A nanobody against an alphaproteobacterial HhH-GPD domain protein

The binder covers a surface of helices and loops on an HhH-GPD domain-containing protein from Alphaproteobacteria. The surface combines exposed aromatic rings, a cluster of arginines, a glycine-rich loop leading into a helix, and a small hydrophobic patch. All structures and binding effects described here are computed estimates and would need confirming by experiment.

Target sequence: MHNMKHATIFYRSEFAPDDEVVPGVKFGRPEWVPSPAFWAERALQEGPFAENYVSPTGTPLVEDVVFCLLGGYGVKMEINRAAWNRLKRADVLAPQSSPSAEEIELLLRKPLSVAGRQVRYRFPRQRAARVAAAIAFLGSRTFSTEAPLELRSELMSLPGVGPKTASWIVRNWTGSNEVAILDIHVLRAGQIIGLFPTQVTLPRDYQSLEMRFLEFASALQVPASLLDALMWREMRTLTR

Starting nanobody (VHH): EVQLVESGGGLVQAGGSLRLSCVASGITISNRWMAWYRQPPGNERDWVATIGDGETYYADSVKGRFTVSRDNAKNTLYLQMNSLEPEDTATYYCWDDNDEIWGQGTLVTVSS

Structure prediction before any mutation:
């Protein structure tokens, strides 16, 4: 039985660097960071890890909506998580909860303990208003995990929820590979490899960029949910 | 349709000042959360400043040197940048946090 671990060696199909994954995008070599070959290699290595960012089955939608609303540009993930945990422990996210924006703001203004340090949540008033509005919006509606694109469209009516944030919520709640979270890091990765144009206009171009990303992920045989997460994580540490 | 257009970038010597403008069309910015971001050459895009509902917020690296403001009559967001340093060299982007709208950017180069 243990000999099967030795037989389970890393196997990589050979690609010529000039083979095109999709029209205009060459595969390259894994040591070209980043390249399509690099992403394919990382997906092979990281596959089980990526499964940890989709919420467990049965997670209330409000938990994923509020997590994504508390985050975004200018908010570190660990601070987002700490703020979210505080609201959850205070029953803000509980079924039939109807907290006021003022109650939520008071919770967000208290310093958060993150990695042994006291930090302040950056946008307590703005985020509190958005969280309260989202809870009210969700409270009388029913949503299905089986209709991710319809869910995305509905969520975009909320302040602070554009295509990127709505896609993030849908990914966390449904696990769907029908959306891509086109954060600025993922956009940069796509621009570097020639998947995306060097000039894009957002939110106008979001849907067409998403379609190209999903085609690229499919051609690489990497789930879109894994690929955009890998790009987000890796591009944050790659500097030039 | 909906656009954010930055201007006012350019070359400036260290210690100098610039004011960036972001003119909005297709939306009214007066009750929105607006921000400035910057992307240094070869680096990731970093948050600089945010304004909304009577509040302003700044990254630690720019506090005391930069001021975000807006003129509702002109539907324009401003970033006043004083005591510029070479490390402030970047493309500066206007951002509408309500609808996730990016501007096209304006380049600021600070020479030593």
């Amino acid at each position: 039985m243990h000999n099967m671990k030795h037989a389970t060696i890393f196997y990589r199909s050979e690609f010529a660097p000039d083979d095109e994954v999709v029209p205009g995008v060459k595969f390259g070599r894994p040591e070209w960071v980043p390249s399509p070959a690099f992403w394919a290699e990382r997906a092979l290595q990281e596959g089980p890890f990526a499964e940890n960012y989709v919420s467990p089955t049965g997670t209330p939608l409000v938990e994923d909506v509020v997590f994504c609303l508390l985050g975004g540009y200018g908010v570190k993930m660990e601070i987002n998580r700490a703020a979210w945990n505080r609201l959850k422990r205070a029953d803000v996210l509980a079924p039939q909860s109807s907290p006021s924006a003022e109650e939520i703001e008071l919770l967000l203004r208290k310093p958060l303990s993150v990695a042994g340090r006291q930090v302040r949540y950056r946008f307590p008033r703005q985020r509190a208003a958005r969280v309260a509005a989202a809870i009210a919006f969700l409270g009388s509606r029913t949503f299905s995990t089986e209709a991710p694109l319809e869910l995305r469209s509905e969520l975009m009516s909320l302040p602070g929820v554009g295509p990127k944030t709505a896609s993030w919520i849908v990914r966390n709640w449904t696990g769907s590979n029908e959306v891509a979270i086109l954060d600025i890091h993922v956009l940069r990765a796509g621009q570097i490899i020639g998947l995306f144009p060097t000039q894009v206009t957002l939110p106008r171009d979001y849907q067409s960029l998403e379609m190209r990303f999903l085609e690229f992920a499919s051609a690489l045989q990497v789930p879109a949910s894994l690929l955009d997460a890998l790009m987000w994580r890796e591009m944050r540490t790659l500097t030039r | 349709e909906v656009q954010l257009v930055e201007s006012g970038g350019g070359l400036v010597q260290a210690g100098g000042s610039l004011r960036l403008s972001c003119v909005a069309s297709g939306i009214t910015i007066s009750n929105r959360w607006m921000a400035w971001y910057r992307q240094p050459p070869g680096n990731e895009r970093d948050w600089v400043a945010t304004i909304g509902d009577g509040e302003t917020y700044y990254a630690d690296s720019v506090k005391g040197r930069f001021t975000v403001s807006r003129d509702n009559a002109k539907n324009t967001l401003y970033l006043q940048m004083n005591s510029l340093e070479p490390e402030d060299t970047a493309t500066y982007y206007c951002w509408d946090d309500n609808d996730e709208i990016w501007g096209q950017g304006t380049l600021v180069t600070v020479s030593s």

Residues are numbered sequentially along each chain, without an antibody numbering scheme. In the starting model, binder Tyr37, Trp95 and Trp102 gather around target Tyr73, while binder Trp47, Thr50 and Tyr57 meet target Phe123. Acidic residues in CDR2 and CDR3 face the arginines. Mutations are always in the binder, and each variant is compared with the baseline, the best design up to that point.

Introducing Asp53→Tyr/Glu55→Tyr into the binder greatly decreases its predicted affinity. Both CDR2 carboxylates form salt bridges with target Arg125 in the baseline, and the variant has no reliable bound pose. Tyrosine can stack against arginine but cannot balance its charge, so lost attraction and added bulk are both plausible causes. The starting design remains the baseline.

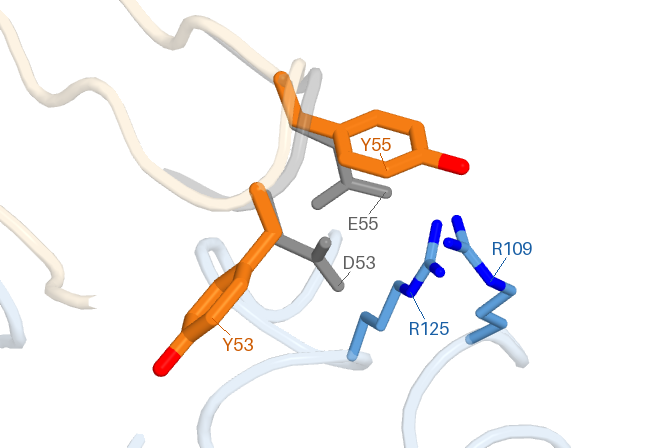
Asp53→Tyr/Glu55→Tyr overlaid on the baseline pose near target Arg109 and Arg125, with old side chains gray, new ones orange and target residues blue. The close-ups each come from a single predicted structure, whose polar contacts are dashed; the description keeps to bonds found in a majority of the models.

The predicted outcome for Trp33→Met/Glu55→Asp, measured against the baseline, is a gain. In CDR1, Trp33 rests against target Gln126, whereas the flexible methionine reaches both Gln126 and Phe123. The shorter Asp55 keeps the salt bridge to target Arg125 but gives up packing against it, and binder Asp97 loses a hydrogen bond to Gln126. A better fit at position 33 may be responsible, although neither mutation is tested alone. Both are carried forward.

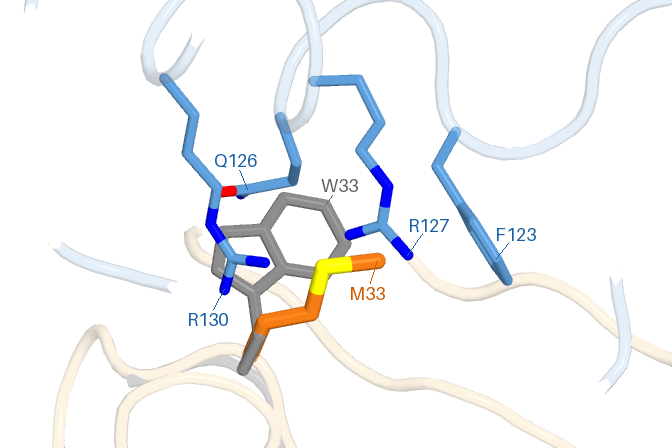
Trp33→Met beside target Phe123, Gln126, Arg127 and Arg130.

With Arg32→Ile/Asp53→Ile in place, modelled binding is far weaker than for the baseline. Position 32 in CDR1 makes no lasting target contact with either side chain. Asp53, which in this baseline has a backbone-mediated hydrogen bond with target Arg125, becomes an isoleucine that only grazes it. Binder Glu44 gains a hydrogen bond to target His185. These small shifts do not explain so large a loss, and the pair is dropped.

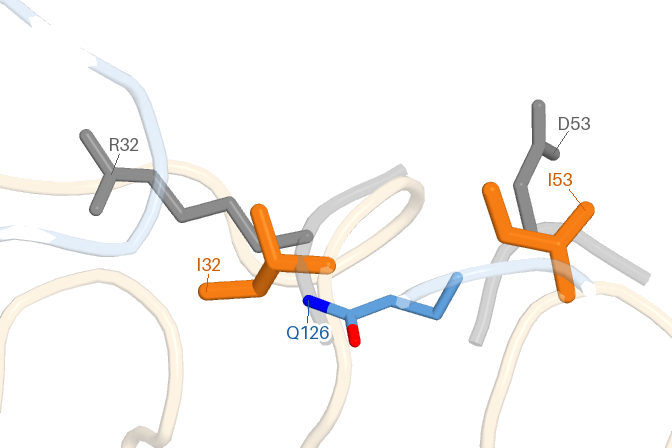
Arg32→Ile/Asp53→Ile, with target Gln126.

Relative to the baseline, Met33→Phe/Asp97→Ile sharply weakens the predicted association, leaving no dependable pose. Asp97 in CDR3 normally pairs with target Arg127 and Arg130, and isoleucine would leave both charges without that partner. A rigid phenyl ring may also fit poorly where Met33 lies against target Phe123 and Gln126. Neither mutation is kept.

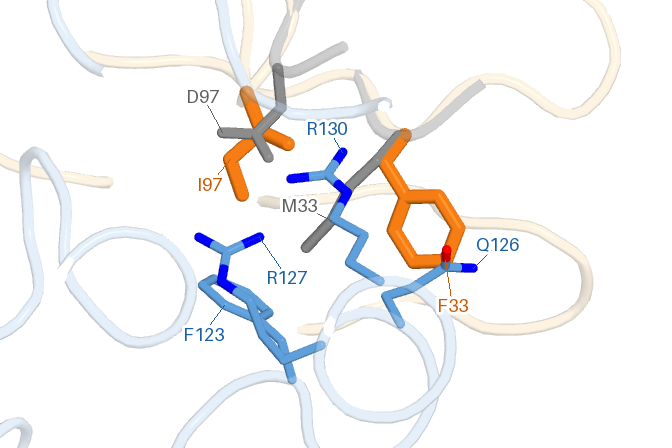
Met33→Phe/Asp97→Ile overlaid on the baseline pose, with target Phe123, Gln126, Arg127 and Arg130.

For Asp53→Ile/Thr56→Gln/Ile101→Leu, the prediction is about the same as for the baseline, which stays in place. Position 53 loses its hydrogen bond with target Arg125, position 56 in CDR2 stays clear of the target, and Leu101 in CDR3 covers target Pro203 as isoleucine does. In the framework, Glu44 gains contacts with target His185 and Arg188, while Tyr37 loses its hydrogen bond to the target Tyr73 backbone. Since Ile53 is tolerated here, the earlier loss with Arg32→Ile/Asp53→Ile may owe more to Arg32, perhaps through the shape of CDR1.

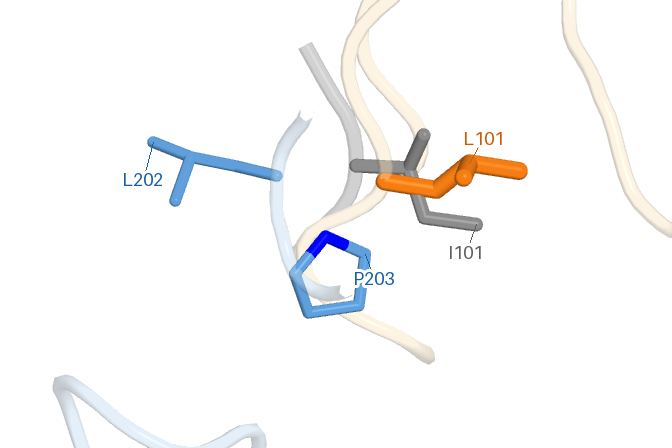
Ile101→Leu beside target Leu202 and Pro203.

Introducing Met33→Trp/Asp97→Ile lowers the computed affinity by a large margin, and the variant is discarded. No convincing pose remains to replace the Met33 packing or the Asp97 salt bridges to target Arg127 and Arg130. Tryptophan at 33 is compatible with the starting complex, so removal of the Asp97 charge is the likelier cause.

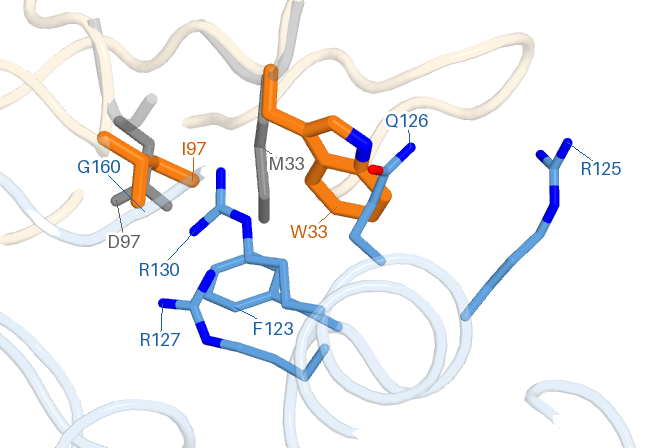
Met33→Trp/Asp97→Ile overlaid on the baseline pose, with target Phe123, Arg125, Gln126, Arg127, Arg130 and Gly160.

The outcome for Met33→Phe/Glu100→Asp is a large predicted loss, with no settled pose. In the baseline, Glu100 in CDR3 hydrogen-bonds to the backbone of target Gly162, Lys164 and Thr165, and to the Thr165 side chain. Backbone NH groups at the start of a helix suit a carboxylate, and aspartate, one carbon shorter, may not reach them. Phe33 could also be responsible, as it appears only in variants that lose the pose. The baseline is unchanged.

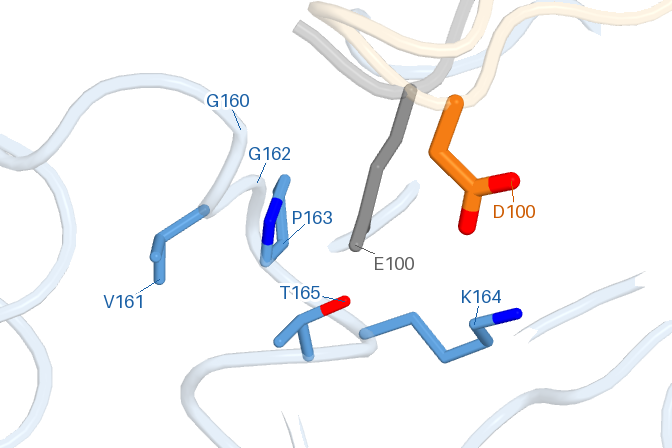
Glu100→Asp beside the target segment from Gly160 to Thr165.

With Asp53→Asn/Asn98→Arg in place, binding is predicted to be weaker than for the baseline. Asn53 preserves the hydrogen bond with target Arg125. Arg98 in CDR3 keeps the main-chain hydrogen bond to target Gly160 and adds contact with Pro159. The contacts do not account for the loss, but both mutations make the binder more positive opposite an arginine-rich surface, which may be the cost. Neither is retained.

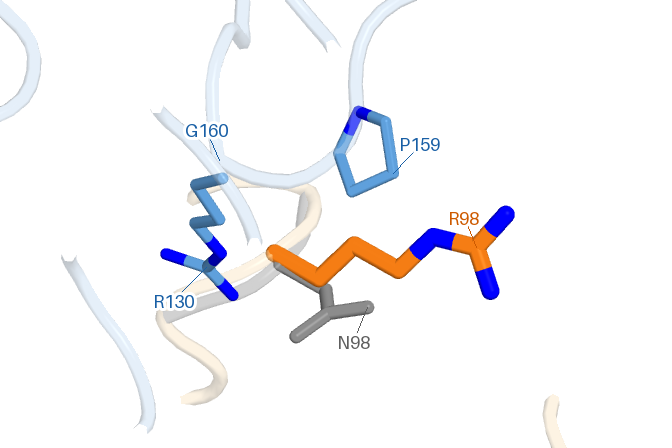
Asn98→Arg near target Arg130, Pro159 and Gly160.

Relative to the baseline, Asn31→Asp/Ile101→Leu strengthens the modelled association. Position 31 in CDR1 has no persistent target contact before or after, and Leu101 still lies against target Pro203. The differences appear elsewhere: binder Met33 and Ala35 now meet target Tyr73, binder Tyr37 and Trp102 lose interactions with it, and binder Glu44 bonds to target His185. A slight reseating of the binder could explain the gain, but neither mutation can take sole credit. This variant becomes the baseline.

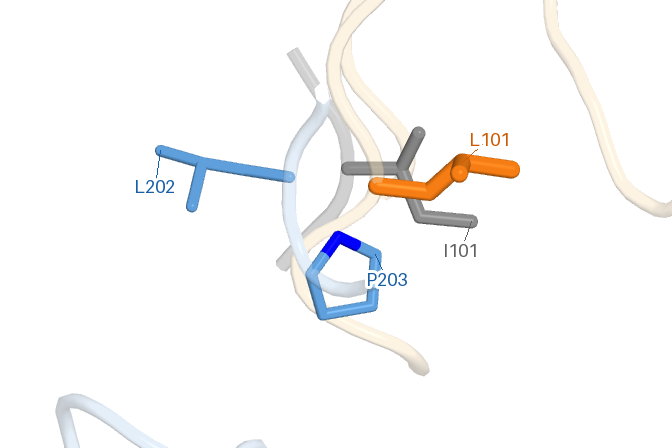
Ile101→Leu with target Leu202 and Pro203.

For Met33→Ser/Asp97→Gln, the prediction is far worse than for the baseline, and the complex cannot be modelled reliably. Serine is probably too small to replace Met33 against target Tyr73, Phe123 and Gln126. Glutamine might mimic the hydrogen bonds from Asp97 to Tyr73 and Gln126, but it cannot make the salt bridges to Arg127 and Arg130. The pair is set aside.

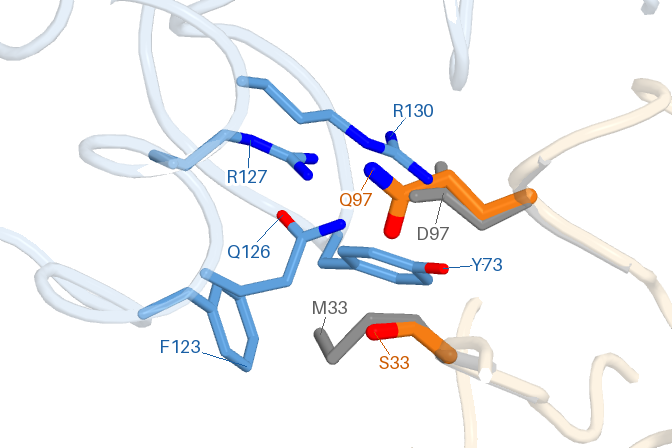
Met33→Ser/Asp97→Gln overlaid on the baseline pose, with target Tyr73, Phe123, Gln126, Arg127 and Arg130.

Introducing Asp53→Asn/Asp97→Val greatly reduces the predicted affinity and again leaves the pose uncertain. Asp53 lies against target Arg125 in this baseline, while Asp97 holds its hydrogen bonds and salt bridges, none of which a valine side chain can make. Because an earlier Asn53 variant keeps its pose, Val97 is the stronger suspect. The baseline stands.

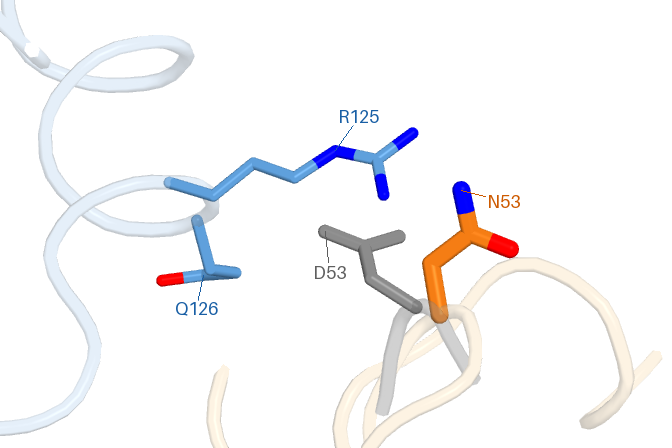
Asp53→Asn overlaid on the baseline pose beside target Arg125 and Gln126.

The computed outcome for Asp31→Asn/Thr56→Gln/Tyr58→Ala is a gain over the baseline. The restored Asn31 forms a backbone-mediated hydrogen bond with target Gln126. In CDR2, Gln56 and Ala58 brush target Phe123 and Arg122 respectively, where their predecessors make no regular contact. Binder Asp53 regains its salt bridge to Arg125, and binder Asp55 and Trp47 pick up contacts with Phe123 and Gly74. Removing the bulky Tyr58 may let CDR2 settle closer, though its effect is not isolated. All three mutations are carried forward.

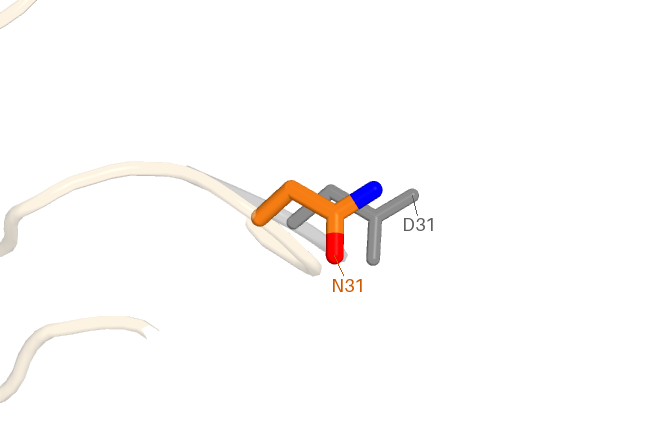
Asp31→Asn, with no target residue close enough to be drawn.

With Gly54→Arg/Tyr57→Trp/Leu101→Val in place, predicted binding is far weaker than for the baseline. Arg54 brings a positive charge close to target Arg125, where glycine has no steady contact, and repulsion is a likely contributor. Trp57 keeps the packing against target Arg122 and Phe123 and adds a hydrogen bond to the Arg122 backbone, while Val101 still meets Pro203. Binder Tyr37 and Asp97 gain contacts, but Asn31 loses its bond to Gln126, and Met33 and Ala35 leave Tyr73. The variant is not kept.

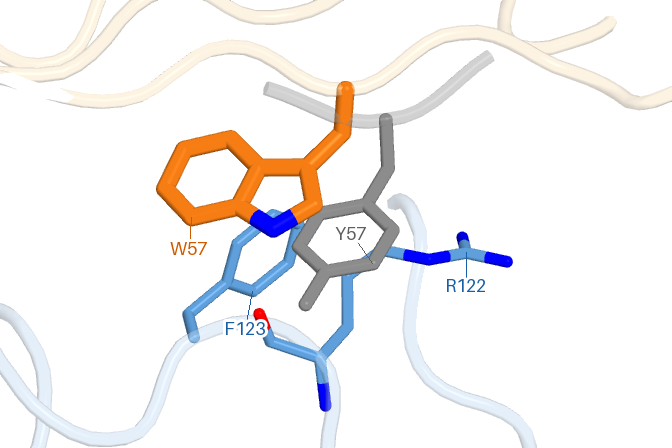
Tyr57→Trp beside target Arg122 and Phe123.

Relative to the baseline, Thr50→Met/Gly52→Phe/Asn98→Leu severely weakens the modelled association, with no trustworthy pose. In CDR2, Thr50 sits against target Tyr73 and Phe123, and Gly52 skims Phe123 and Gln126, so larger side chains may crowd this space. Asn98 contacts target Pro159 and bonds to Gly160 through the main chain, which leucine could in principle also do. The three effects cannot be separated, and none of the mutations is adopted.

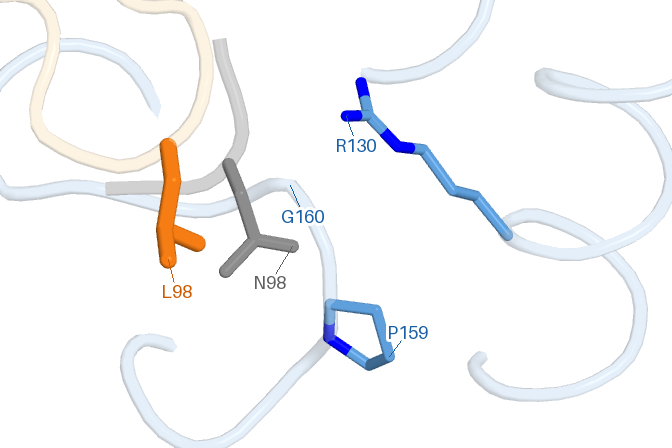
Asn98→Leu near target Arg130, Pro159 and Gly160.

The best design overall carries Trp33→Met/Glu55→Asp/Thr56→Gln/Tyr58→Ala/Ile101→Leu, with position 31 back at asparagine. It is predicted to bind far better than the starting nanobody, and its interface is modelled with confidence.

Final sequence: EVQLVESGGGLVQAGGSLRLSCVASGITISNRMMAWYRQPPGNERDWVATIGDGDQYAADSVKGRFTVSRDNAKNTLYLQMNSLEPEDTATYYCWDDNDELWGQGTLVTVSS

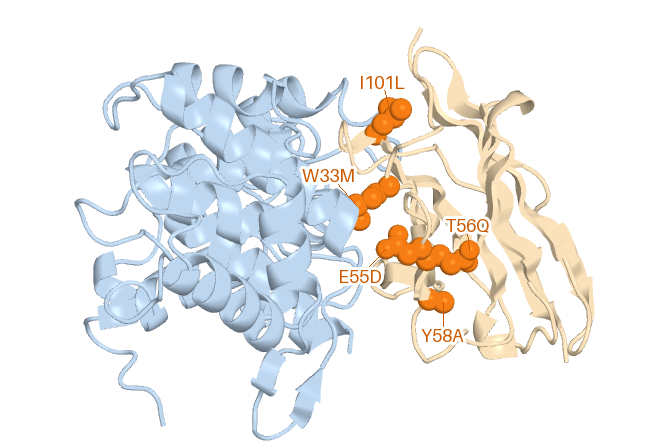
The whole final complex, with the target pale blue, the binder pale orange and side chains that differ from the start as orange spheres.

The predictions favor a binder that fits closely around target Tyr73 and Phe123, using a flexible Met33, compact Ala35 and Thr50, and aromatic Trp47, Tyr57 and Trp95. They also favor carboxylates opposite the arginines. The clearest case is binder Asp97 near target Arg130: every variant replacing it loses the pose, although each carries a second mutation. Acidic residues at 53 and 55 suit the Arg125 region, with Asp53 sometimes dispensable. Binder Glu100 supplies a long acidic side chain to the target backbone around Gly162 to Thr165, and binder Leu101 and Trp102 cover the hydrophobic patch of Ile184, Leu202 and Pro203. Framework Glu44 and Asp46 add salt bridges to target Arg188 and Arg240.

On this evidence, drawn entirely from combined mutations, the changes to avoid are neutralizing Asp97, removing both CDR2 acids together, and adding positive charge at 54 or 98. Shortening Glu100, replacing Arg32, placing phenylalanine or serine at 33, and adding bulk at 50 and 52 also accompany large predicted losses.